Designing a minibinder against a transcriptional regulator

The target is a transcriptional regulator, or possibly one domain of it: MSKPTDEEIIQVLRDHGNCMTYVVTHWLRDNYKGIKTNYVLRRLKKLEVEGKVKRVKSSYAVQICWEVVQ

The starting binder has this sequence: SKKRIRELRATIKEFENLLKVLAPKSKEARENFEDFLKTKKLINKLIKQGKDITDALDLLNNFMHDVHYTMKQNGLSVKELDKILAKWEAVAAQ

Predicted structure:
């Protein structure tokens, strides 16, 4: 099963702006039909540790929203 | 806050009941139910400790949306899950 690269995940955030994790997964499903949001979340957390993305305040308390670090 | 927690628990229970119906139908559905139970246990623990539950609720939100996608891909009606998600979002707006 092919999986999105970290650059493809970052590109979703560049193309669509700040996205909640499940929304990132939605956009990735155009090319990766079987992708799971928990996989995307694990990659986003790794990218956060690397300083490439950051969490931003969501208007919904139950959802993490992500942004590319410029 | 007590009302919000009560409504949150009610919505989680509705989703649990949906997953119980789905669990016997496939390995993926059974694994989804088992993963849900871990997240529910985490949420309950954090509430008891008075800790922030935002990350655990995000895991559950992600999980609900993955189940929604999987049900659609398998040709199942998502109308019940749509109602659950609408309630879930209403609790989040409080």
């Amino acid at each position: 099963m092919s999986k999105p690269t970290d650059e493809e995940i970052i590109q979703v955030l560049r193309d669509h702006g700040n996205c909640m994790t499940y929304v990132v997964t939605h956009w990735l499903r155009d090319n990766y039909k079987g992708i799971k949001t928990n996989y995307v979340l694990r990659r986003l957390k790794k990218l956060e540790v690397e300083g490439k993305v950051k969490r931003v305040k969501s208007s919904y308390a139950v959802q993490i929203c992500w942004e590319v670090v410029q | 806050s007590k009302k919000r927690i009560r409504e949150l628990r009610a919505t989680i229970k509705e989703f649990e009941n949906l997953l119980k119906v789905l669990a016997p139908k496939s390995k993926e559905a059974r694994e989804n139910f088992e993963d849900f139970l871990k997240t529910k246990k985490l949420i309950n623990k954090l509430i008891k400790q008075g800790k922030d539950i935002t990350d655990a609720l995000d895991l559950l939100n992600n999980f609900m949306h993955d189940v929604h996608y999987t049900m659609k891909q398998n040709g199942l009606s998502v109308k019940e899950l749509d109602k659950i998600l609408a309630k879930w979002e209403a609790v989040a707006a409080q």

All structures here are computed, and the changes in binding are predictions drawn from them that no experiment has checked.

1. What happens with p.Tyr69Ser, which replaces a helix 3 tyrosine that lies against target Arg29 and Lys33 and hydrogen-bonds to the Lys33 backbone? Predicted affinity decreases sharply, so the starting design remains the incumbent, the best design so far. The mutant cannot be placed reliably on the target. Serine is probably too small to cover the long aliphatic stems of these basic residues as a ring does.

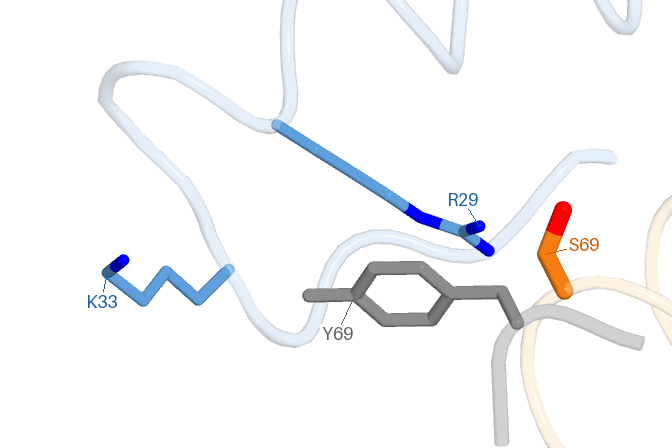
The p.Tyr69Ser edit, with the old side chain in gray, the new one in orange, and target Arg29 and Lys33 in blue. Throughout, dashed lines are the polar contacts of just the one model drawn; some don't hold up in repeat predictions, and the text doesn't count them.

2. Binder Asn62, also on helix 3, rests against target Thr37, so how does p.Asn62Thr fare? The prediction is essentially unchanged, and the edit is not kept. Threonine touches target Thr21 as well as Thr37. Elsewhere, binder Thr54 meets target Ile64, binder Asp55 forms a salt bridge with target Lys45, and binder Asp58 hydrogen-bonds to target Thr21. Another compact, neutral side chain seems acceptable here, although the added contacts bring no net benefit.

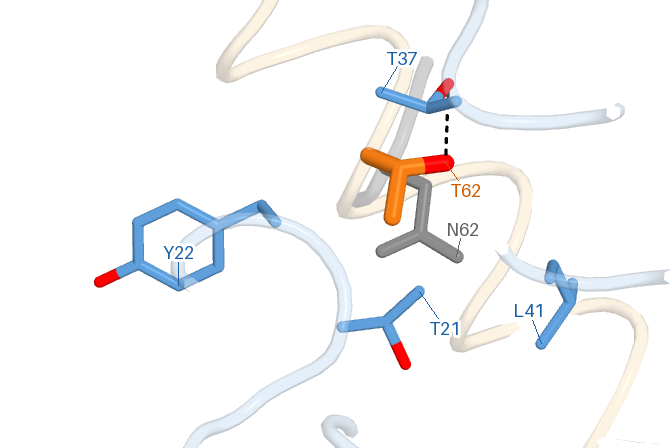
The p.Asn62Thr edit beside target Thr21, Tyr22, Thr37 and Leu41.

3. On helix 3, binder Asp66 forms a salt bridge with target Arg29 and sits against target Thr37, hydrogen-bonding to both its side chain and its backbone. What does p.Asp66Tyr do? The mutant comes out far behind in the prediction, with no dependable binding arrangement. Tyrosine lacks the negative charge and is probably too bulky for a site where a short carboxylate satisfies several partners at once.

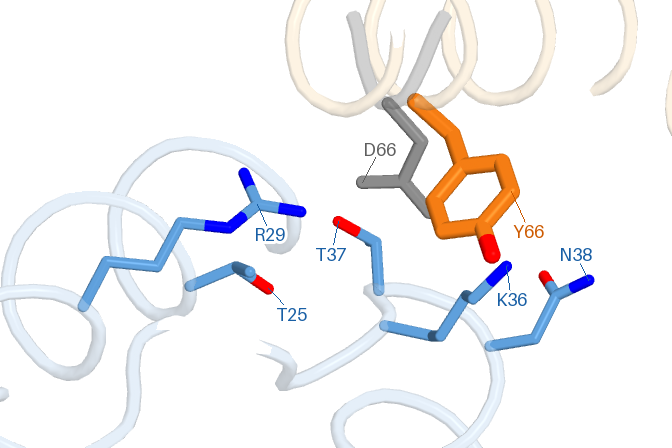
The p.Asp66Tyr edit, overlaid on the incumbent's pose near target Arg29, Lys36 and Thr37.

4. How does p.Asn62Arg compare, putting a long, positive side chain where the binder's asparagine meets target Thr37? The predicted effect is strongly negative. The binder's placement becomes uncertain, so no new contacts can be assigned. Since threonine is tolerated, the likely difficulty is arginine's length, its charge near a basic stretch of the target, or both.

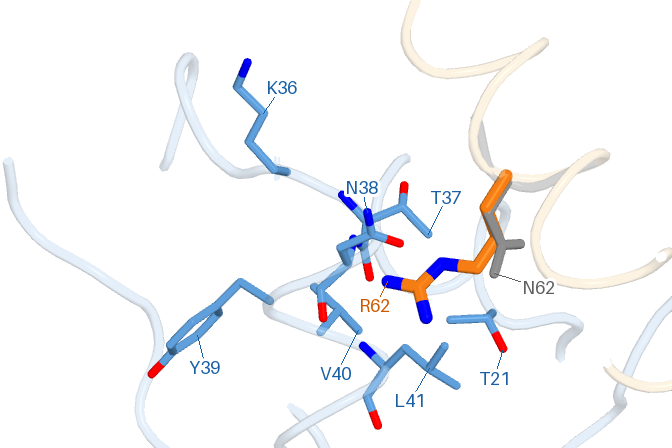
The p.Asn62Arg edit, overlaid on the incumbent's pose among target residues including Thr21, Thr37, Asn38 and Leu41.

5. What follows from p.Asp66Ser, which offers a small hydroxyl in place of the carboxylate bonded to target Arg29 and Thr37? Predicted affinity decreases greatly, and no convincing complex emerges. Serine should not crowd the site, so bulk cannot explain the losses with both serine and tyrosine. Their shared shortcoming is more likely the absence of aspartate's charge and hydrogen-bonding geometry.

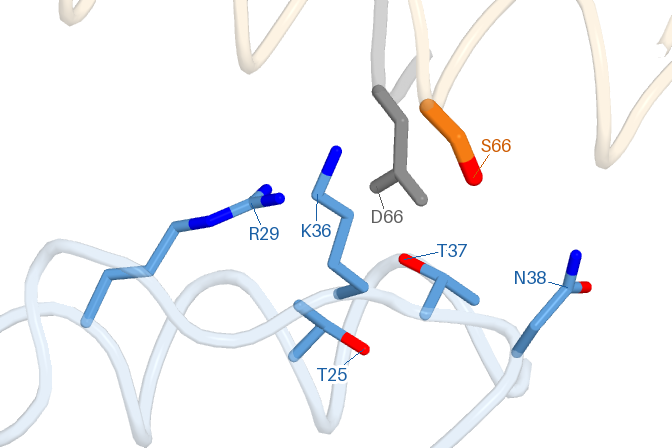
The p.Asp66Ser edit, superimposed on the incumbent's pose beside target Arg29, Lys36 and Thr37.

6. Binder Trp88, on helix 4, leans on target Val62. What is the effect of a smaller hydrophobic residue, p.Trp88Leu? Predicted affinity increases greatly, and this mutant becomes the incumbent. Leu88 only grazes Val62, but binder Asn61 now contacts that valine, while binder Glu89 lies against target Tyr60 and hydrogen-bonds to the backbone of target Ala61. The binder gives up its Asp55 salt bridge to target Arg55, its Leu57 contact with target Val62 and its Asp58 bond to the backbone of target Ile64. Removing the large indole may let the interface settle differently, with the benefit arising through other residues.

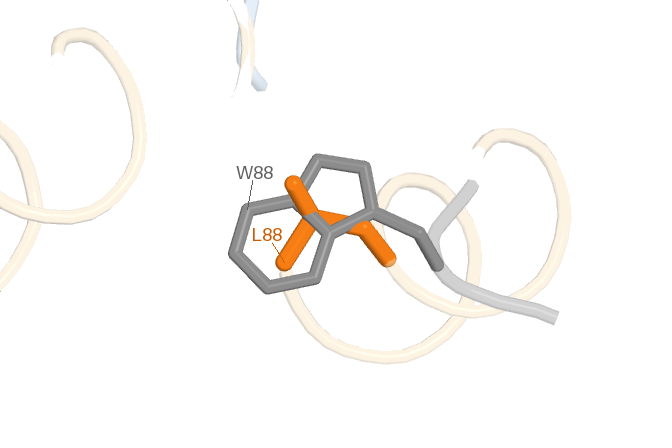
The p.Trp88Leu edit, with the old binder laid onto the new pose and no target residue close enough to draw.

7. Binder Glu28, on helix 2, forms a salt bridge with target Lys36, while binder Glu89 touches target Tyr60 and Ala61 and hydrogen-bonds to the backbone of Ala61 and Val62. What if both lose their charge, in p.Glu28Ala/p.Glu89Gln? The pair falls far behind in the prediction. Ala28 has no lasting target contact, and Gln89 bonds to target Gln63 instead. Binder Asn62 gains a bond to the backbone of target Tyr22, but binder Leu59 and Asn61 lose their holds on target Asn38 and Val62, respectively. Either edit could be responsible.

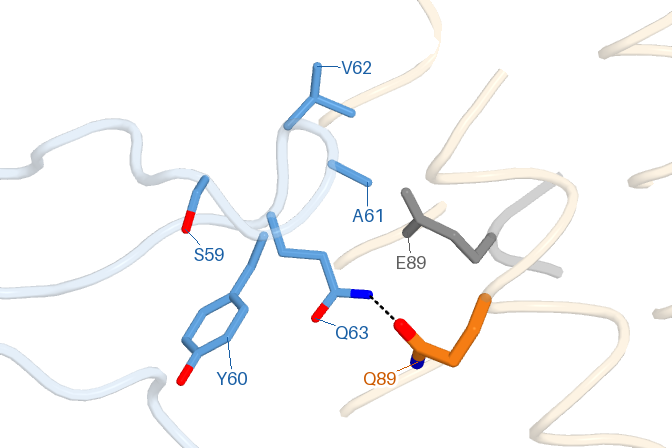
The p.Glu89Gln edit beside the target loop from Ser59 to Gln63.

8. In the incumbent, binder Asn62 touches target Thr37 and Asn38 and hydrogen-bonds to the latter, and binder Glu89 grips the target backbone at Ala61 and Val62. How does p.Asn62Asp/p.Glu89Asp turn out? There is a large decrease in predicted affinity, and the complex is poorly defined. Aspartate at 62 replaces a hydrogen-bond donor with a charge, and at 89 it may be too short to reach the loop. Their contributions cannot be separated.

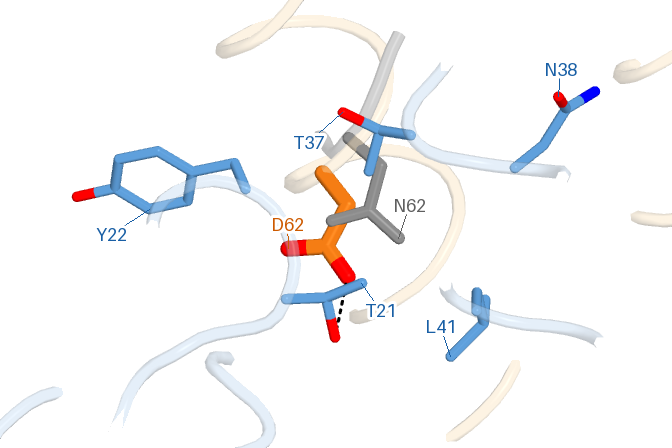
The p.Asn62Asp edit with target Thr21, Tyr22, Thr37, Asn38 and Leu41.

9. What comes of p.Glu89Phe alone, which puts an aromatic ring where glutamate contacts target Tyr60 and bonds to the adjoining loop backbone? The predicted effect is large and negative. Phe89 makes no consistent contact with the target, despite the nearby tyrosine. This suggests that the position depends on accepting hydrogen bonds from backbone amides, which a phenyl ring cannot do as a carboxylate does.

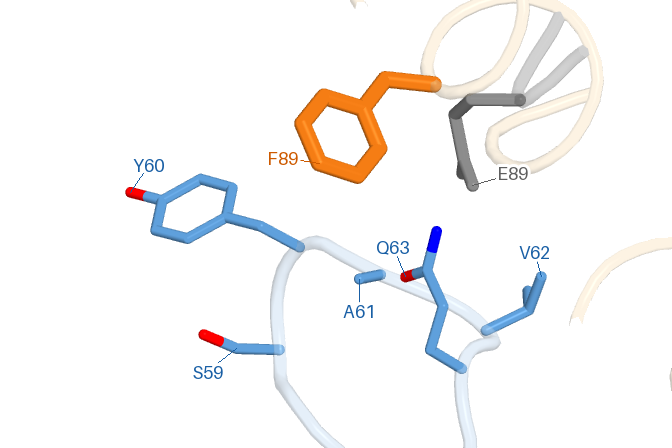
The p.Glu89Phe edit next to target Ser59, Tyr60, Ala61, Val62 and Gln63.

10. Binder Tyr69 now rests on target Arg29 alone. What changes when p.Tyr69Phe removes its hydroxyl? Predicted affinity holds about level, and the incumbent keeps its tyrosine. Phe69 lies against the same arginine. Together with the earlier serine mutant, this points to the ring as the useful part of the residue.

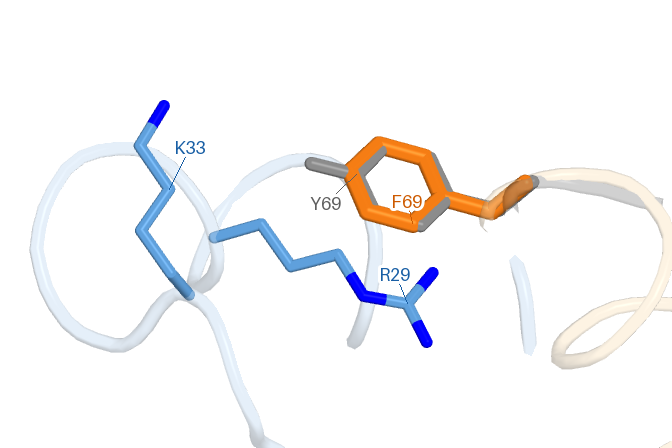
The p.Tyr69Phe edit with target Arg29 and Lys33.

11. Where does p.Glu28Arg/p.Asp66Ser land, reversing the charge paired with target Lys36 and removing the carboxylate that engages target Arg29, Lys36 and Thr37? It comes out far behind in the prediction and has no trustworthy pose. Serine at 66 is already damaging by itself in the starting design, so it may account for the loss. Arg28 might also repel Lys36, but this mutant cannot show that.

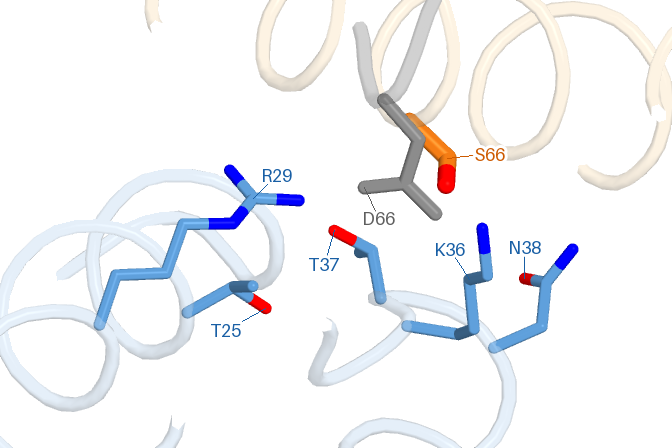
The p.Asp66Ser edit, laid onto the incumbent's pose near target Arg29, Lys36 and Thr37.

12. Binder Ala92, on helix 4, sits against target Ala61 and Val62. How does the larger side chain of p.Ala92Ile affect matters? Predicted affinity decreases, and alanine stays. Ile92 touches only Val62, and binder Asn61 loses its contact with that valine. Binder Glu89 leaves target Tyr60 and the Ala61 backbone, and both Asn61 and Glu89 bond to target Gln63 instead. The branched side chain probably pushes helix 4 out of its close fit with the loop.

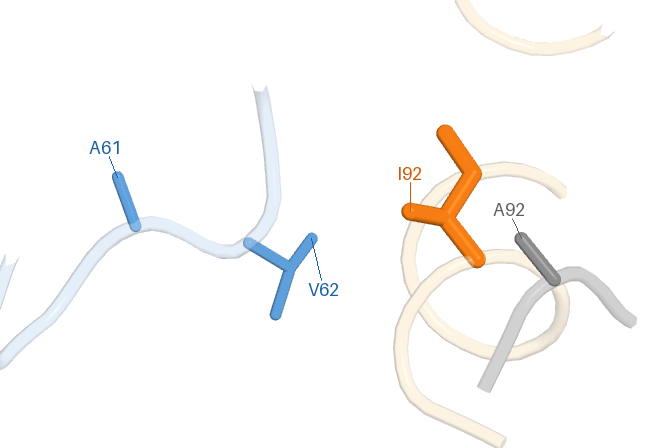
The p.Ala92Ile edit beside target Ala61 and Val62.

13. On helix 3, binder Leu59 touches target Asn38 and hydrogen-bonds to it through its own backbone. What does p.Leu59His bring? The two designs are roughly tied in the prediction, so leucine is retained. His59 preserves both interactions. A bond made by the main chain does not require a particular side chain, which plausibly explains the tolerance.

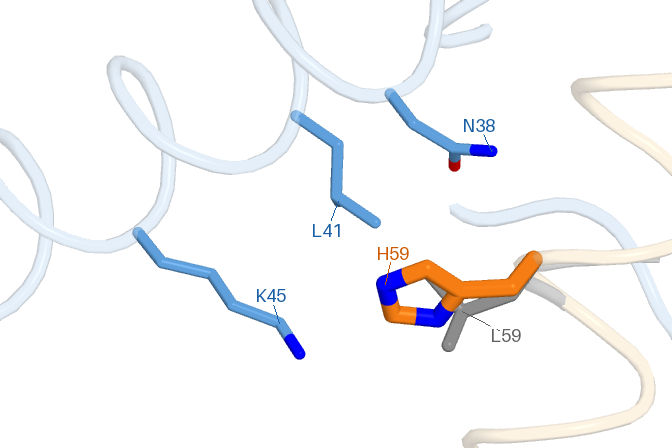
The p.Leu59His edit near target Asn38, Leu41 and Lys45.

14. Binder Asp58, on helix 3, lies against target Ile64, so what is the result of p.Asp58Tyr? The predicted effect is positive, and the edit joins Leu88 in a new incumbent. Tyr58 spreads across target Val62, Gln63 and Ile64, and binder Glu89 gains packing against Val62. With its hydrogen bond to the target backbone already gone, aspartate was likely a poor match for this largely nonpolar patch, which a ring can cover without burying a charge.

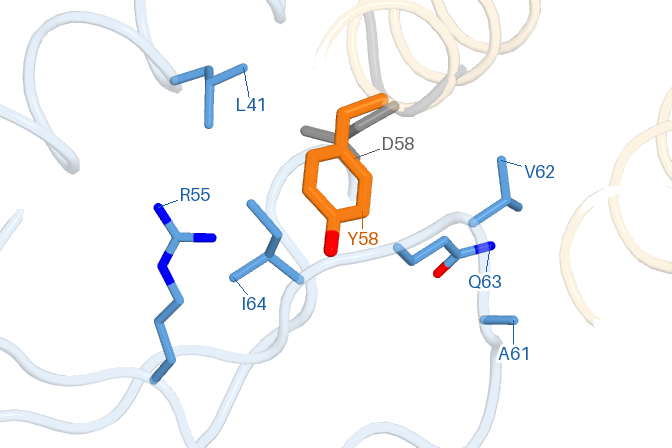
The p.Asp58Tyr edit among target residues including Leu41, Val62, Gln63 and Ile64.

15. What about p.His65Tyr, which exchanges one ring for another where helix 3 meets target Tyr22? Predicted affinity scarcely moves, and histidine remains. Tyr65 keeps the contact with Tyr22 and adds a hydrogen bond to target Gln63. Either ring appears to supply the packing, and the new bond may do little more than replace one with water.

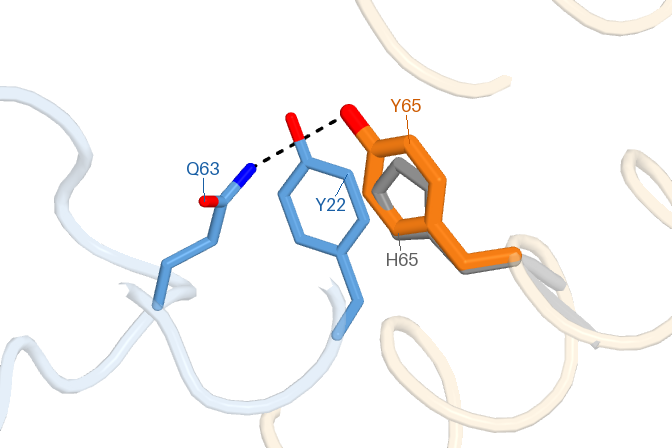
The p.His65Tyr edit with target Tyr22 and Gln63.

16. Binder Tyr58 covers target Val62, Gln63 and Ile64, while binder Phe63, on the same helix, only brushes target Asn38. How does p.Tyr58Ile/p.Phe63Thr compare? It comes out ahead in the prediction, and both edits pass into the incumbent. Ile58 contacts Val62 and Ile64, and Thr63 hydrogen-bonds to Asn38. Binder Glu31 gains a salt bridge with target Lys36, while binder Ala92 loses touch with target Val62. Isoleucine plausibly suits the aliphatic patch and threonine the polar amide, but neither edit can be credited alone.

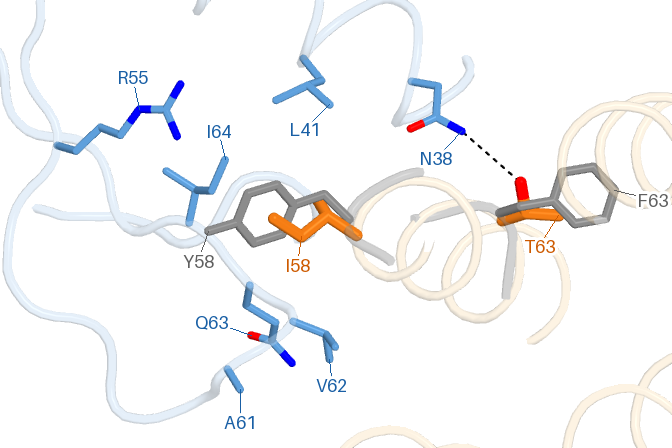
The p.Tyr58Ile/p.Phe63Thr edits among target residues including Asn38, Val62, Gln63 and Ile64.

17. Binder Leu42, on helix 2, has no persistent contact with the target. What does trimming it with p.Leu42Ala do? The predicted effect is about neutral, and the edit is left out. Ala42 likewise stays clear of the target, and the modeled fold apparently tolerates the smaller side chain.

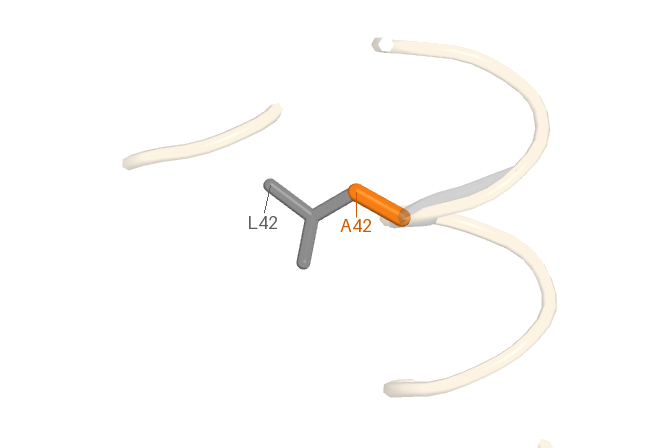
The p.Leu42Ala edit, with no target residue near enough to be shown.

18. Binder Glu28 now only skims target Lys33 and Lys36. How does the uncharged p.Glu28Met fare? It draws about level in the prediction, leaving the incumbent in place. Met28 lies against target Gly34 and Lys36. That lysine gains a salt bridge with binder Asp35 and loses a hydrogen bond with binder Asn32. A charge at 28 seems dispensable in this background, perhaps because other acidic residues of the binder can pair with the lysine.

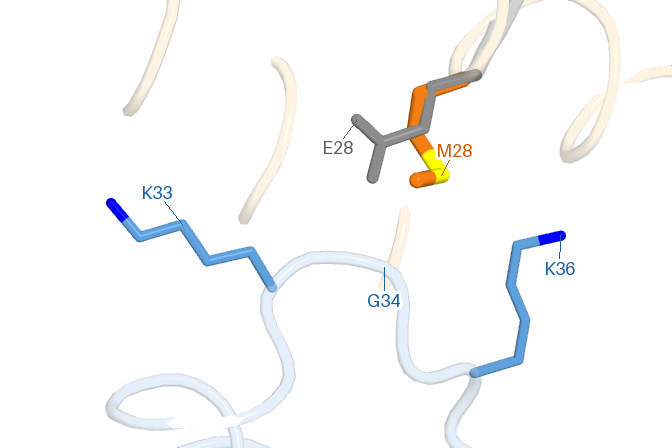
The p.Glu28Met edit beside target Lys33, Gly34 and Lys36.

19. Binder Asp66 still pairs with target Arg29, touches target Lys36 and hydrogen-bonds to target Thr37. What happens when p.Asp66Lys reverses its charge? Predicted affinity decreases steeply, no reliable pose is found, and aspartate is kept. Lysine cannot accept hydrogen bonds and probably repels the basic residues nearby. As with tyrosine and serine, the common factor appears to be the missing carboxylate.

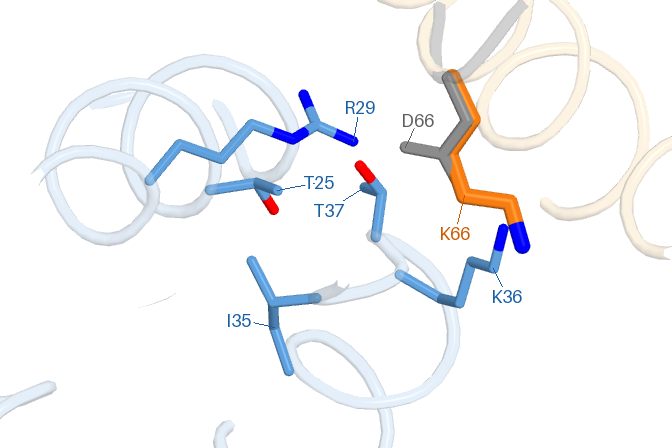
The p.Asp66Lys edit, overlaid on the incumbent's pose beside target Arg29, Lys36 and Thr37.

The best design overall is mutant 16, which carries p.Asp58Ile/p.Phe63Thr/p.Trp88Leu relative to the start. It comes out far ahead of the starting binder in the prediction, and its interface is modeled with confidence.

Its sequence is: SKKRIRELRATIKEFENLLKVLAPKSKEARENFEDFLKTKKLINKLIKQGKDITDALILLNNTMHDVHYTMKQNGLSVKELDKILAKLEAVAAQ

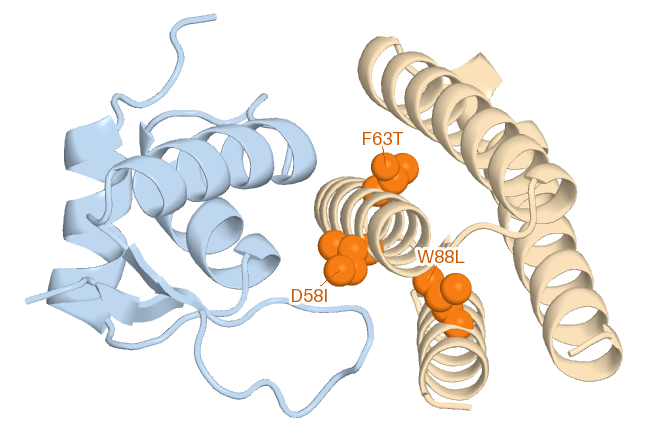
The whole final complex, with the target in pale blue, the binder in pale orange and the side chains that differ from the start as orange spheres.

Against this target, the predictions favor a binder with two acidic anchors. Asp66 on helix 3 pairs with target Arg29 and bonds to target Thr37, while Glu89 on helix 4 reaches the backbone of target Ala61 and Val62. Alongside these, they favor a side chain with ample nonpolar surface at binder position 58, such as isoleucine or tyrosine, over target Val62 and Ile64. Rings suit two further binder positions: tyrosine or phenylalanine at 69 against target Arg29, and histidine or tyrosine at 65 against target Tyr22.

Near target Thr37 and Asn38, the preference is for compact, neutral, polar residues, namely asparagine or threonine at binder position 62 and possibly threonine at 63, which is tested only together with Ile58. Binder position 59 bonds to Asn38 through its backbone and accepts leucine or histidine. Binder Glu31 and Asn32 engage target Lys36, though neither is tested by an edit.

The predictions argue against removing the carboxylate at binder position 66, replacing Glu89 with phenylalanine, shrinking 69 to serine or placing arginine at 62. They also discourage extra bulk where helix 4 meets the target loop, preferring leucine to tryptophan at 88 and alanine to isoleucine at 92, probably because the smaller residues let Glu89 reach the target's backbone.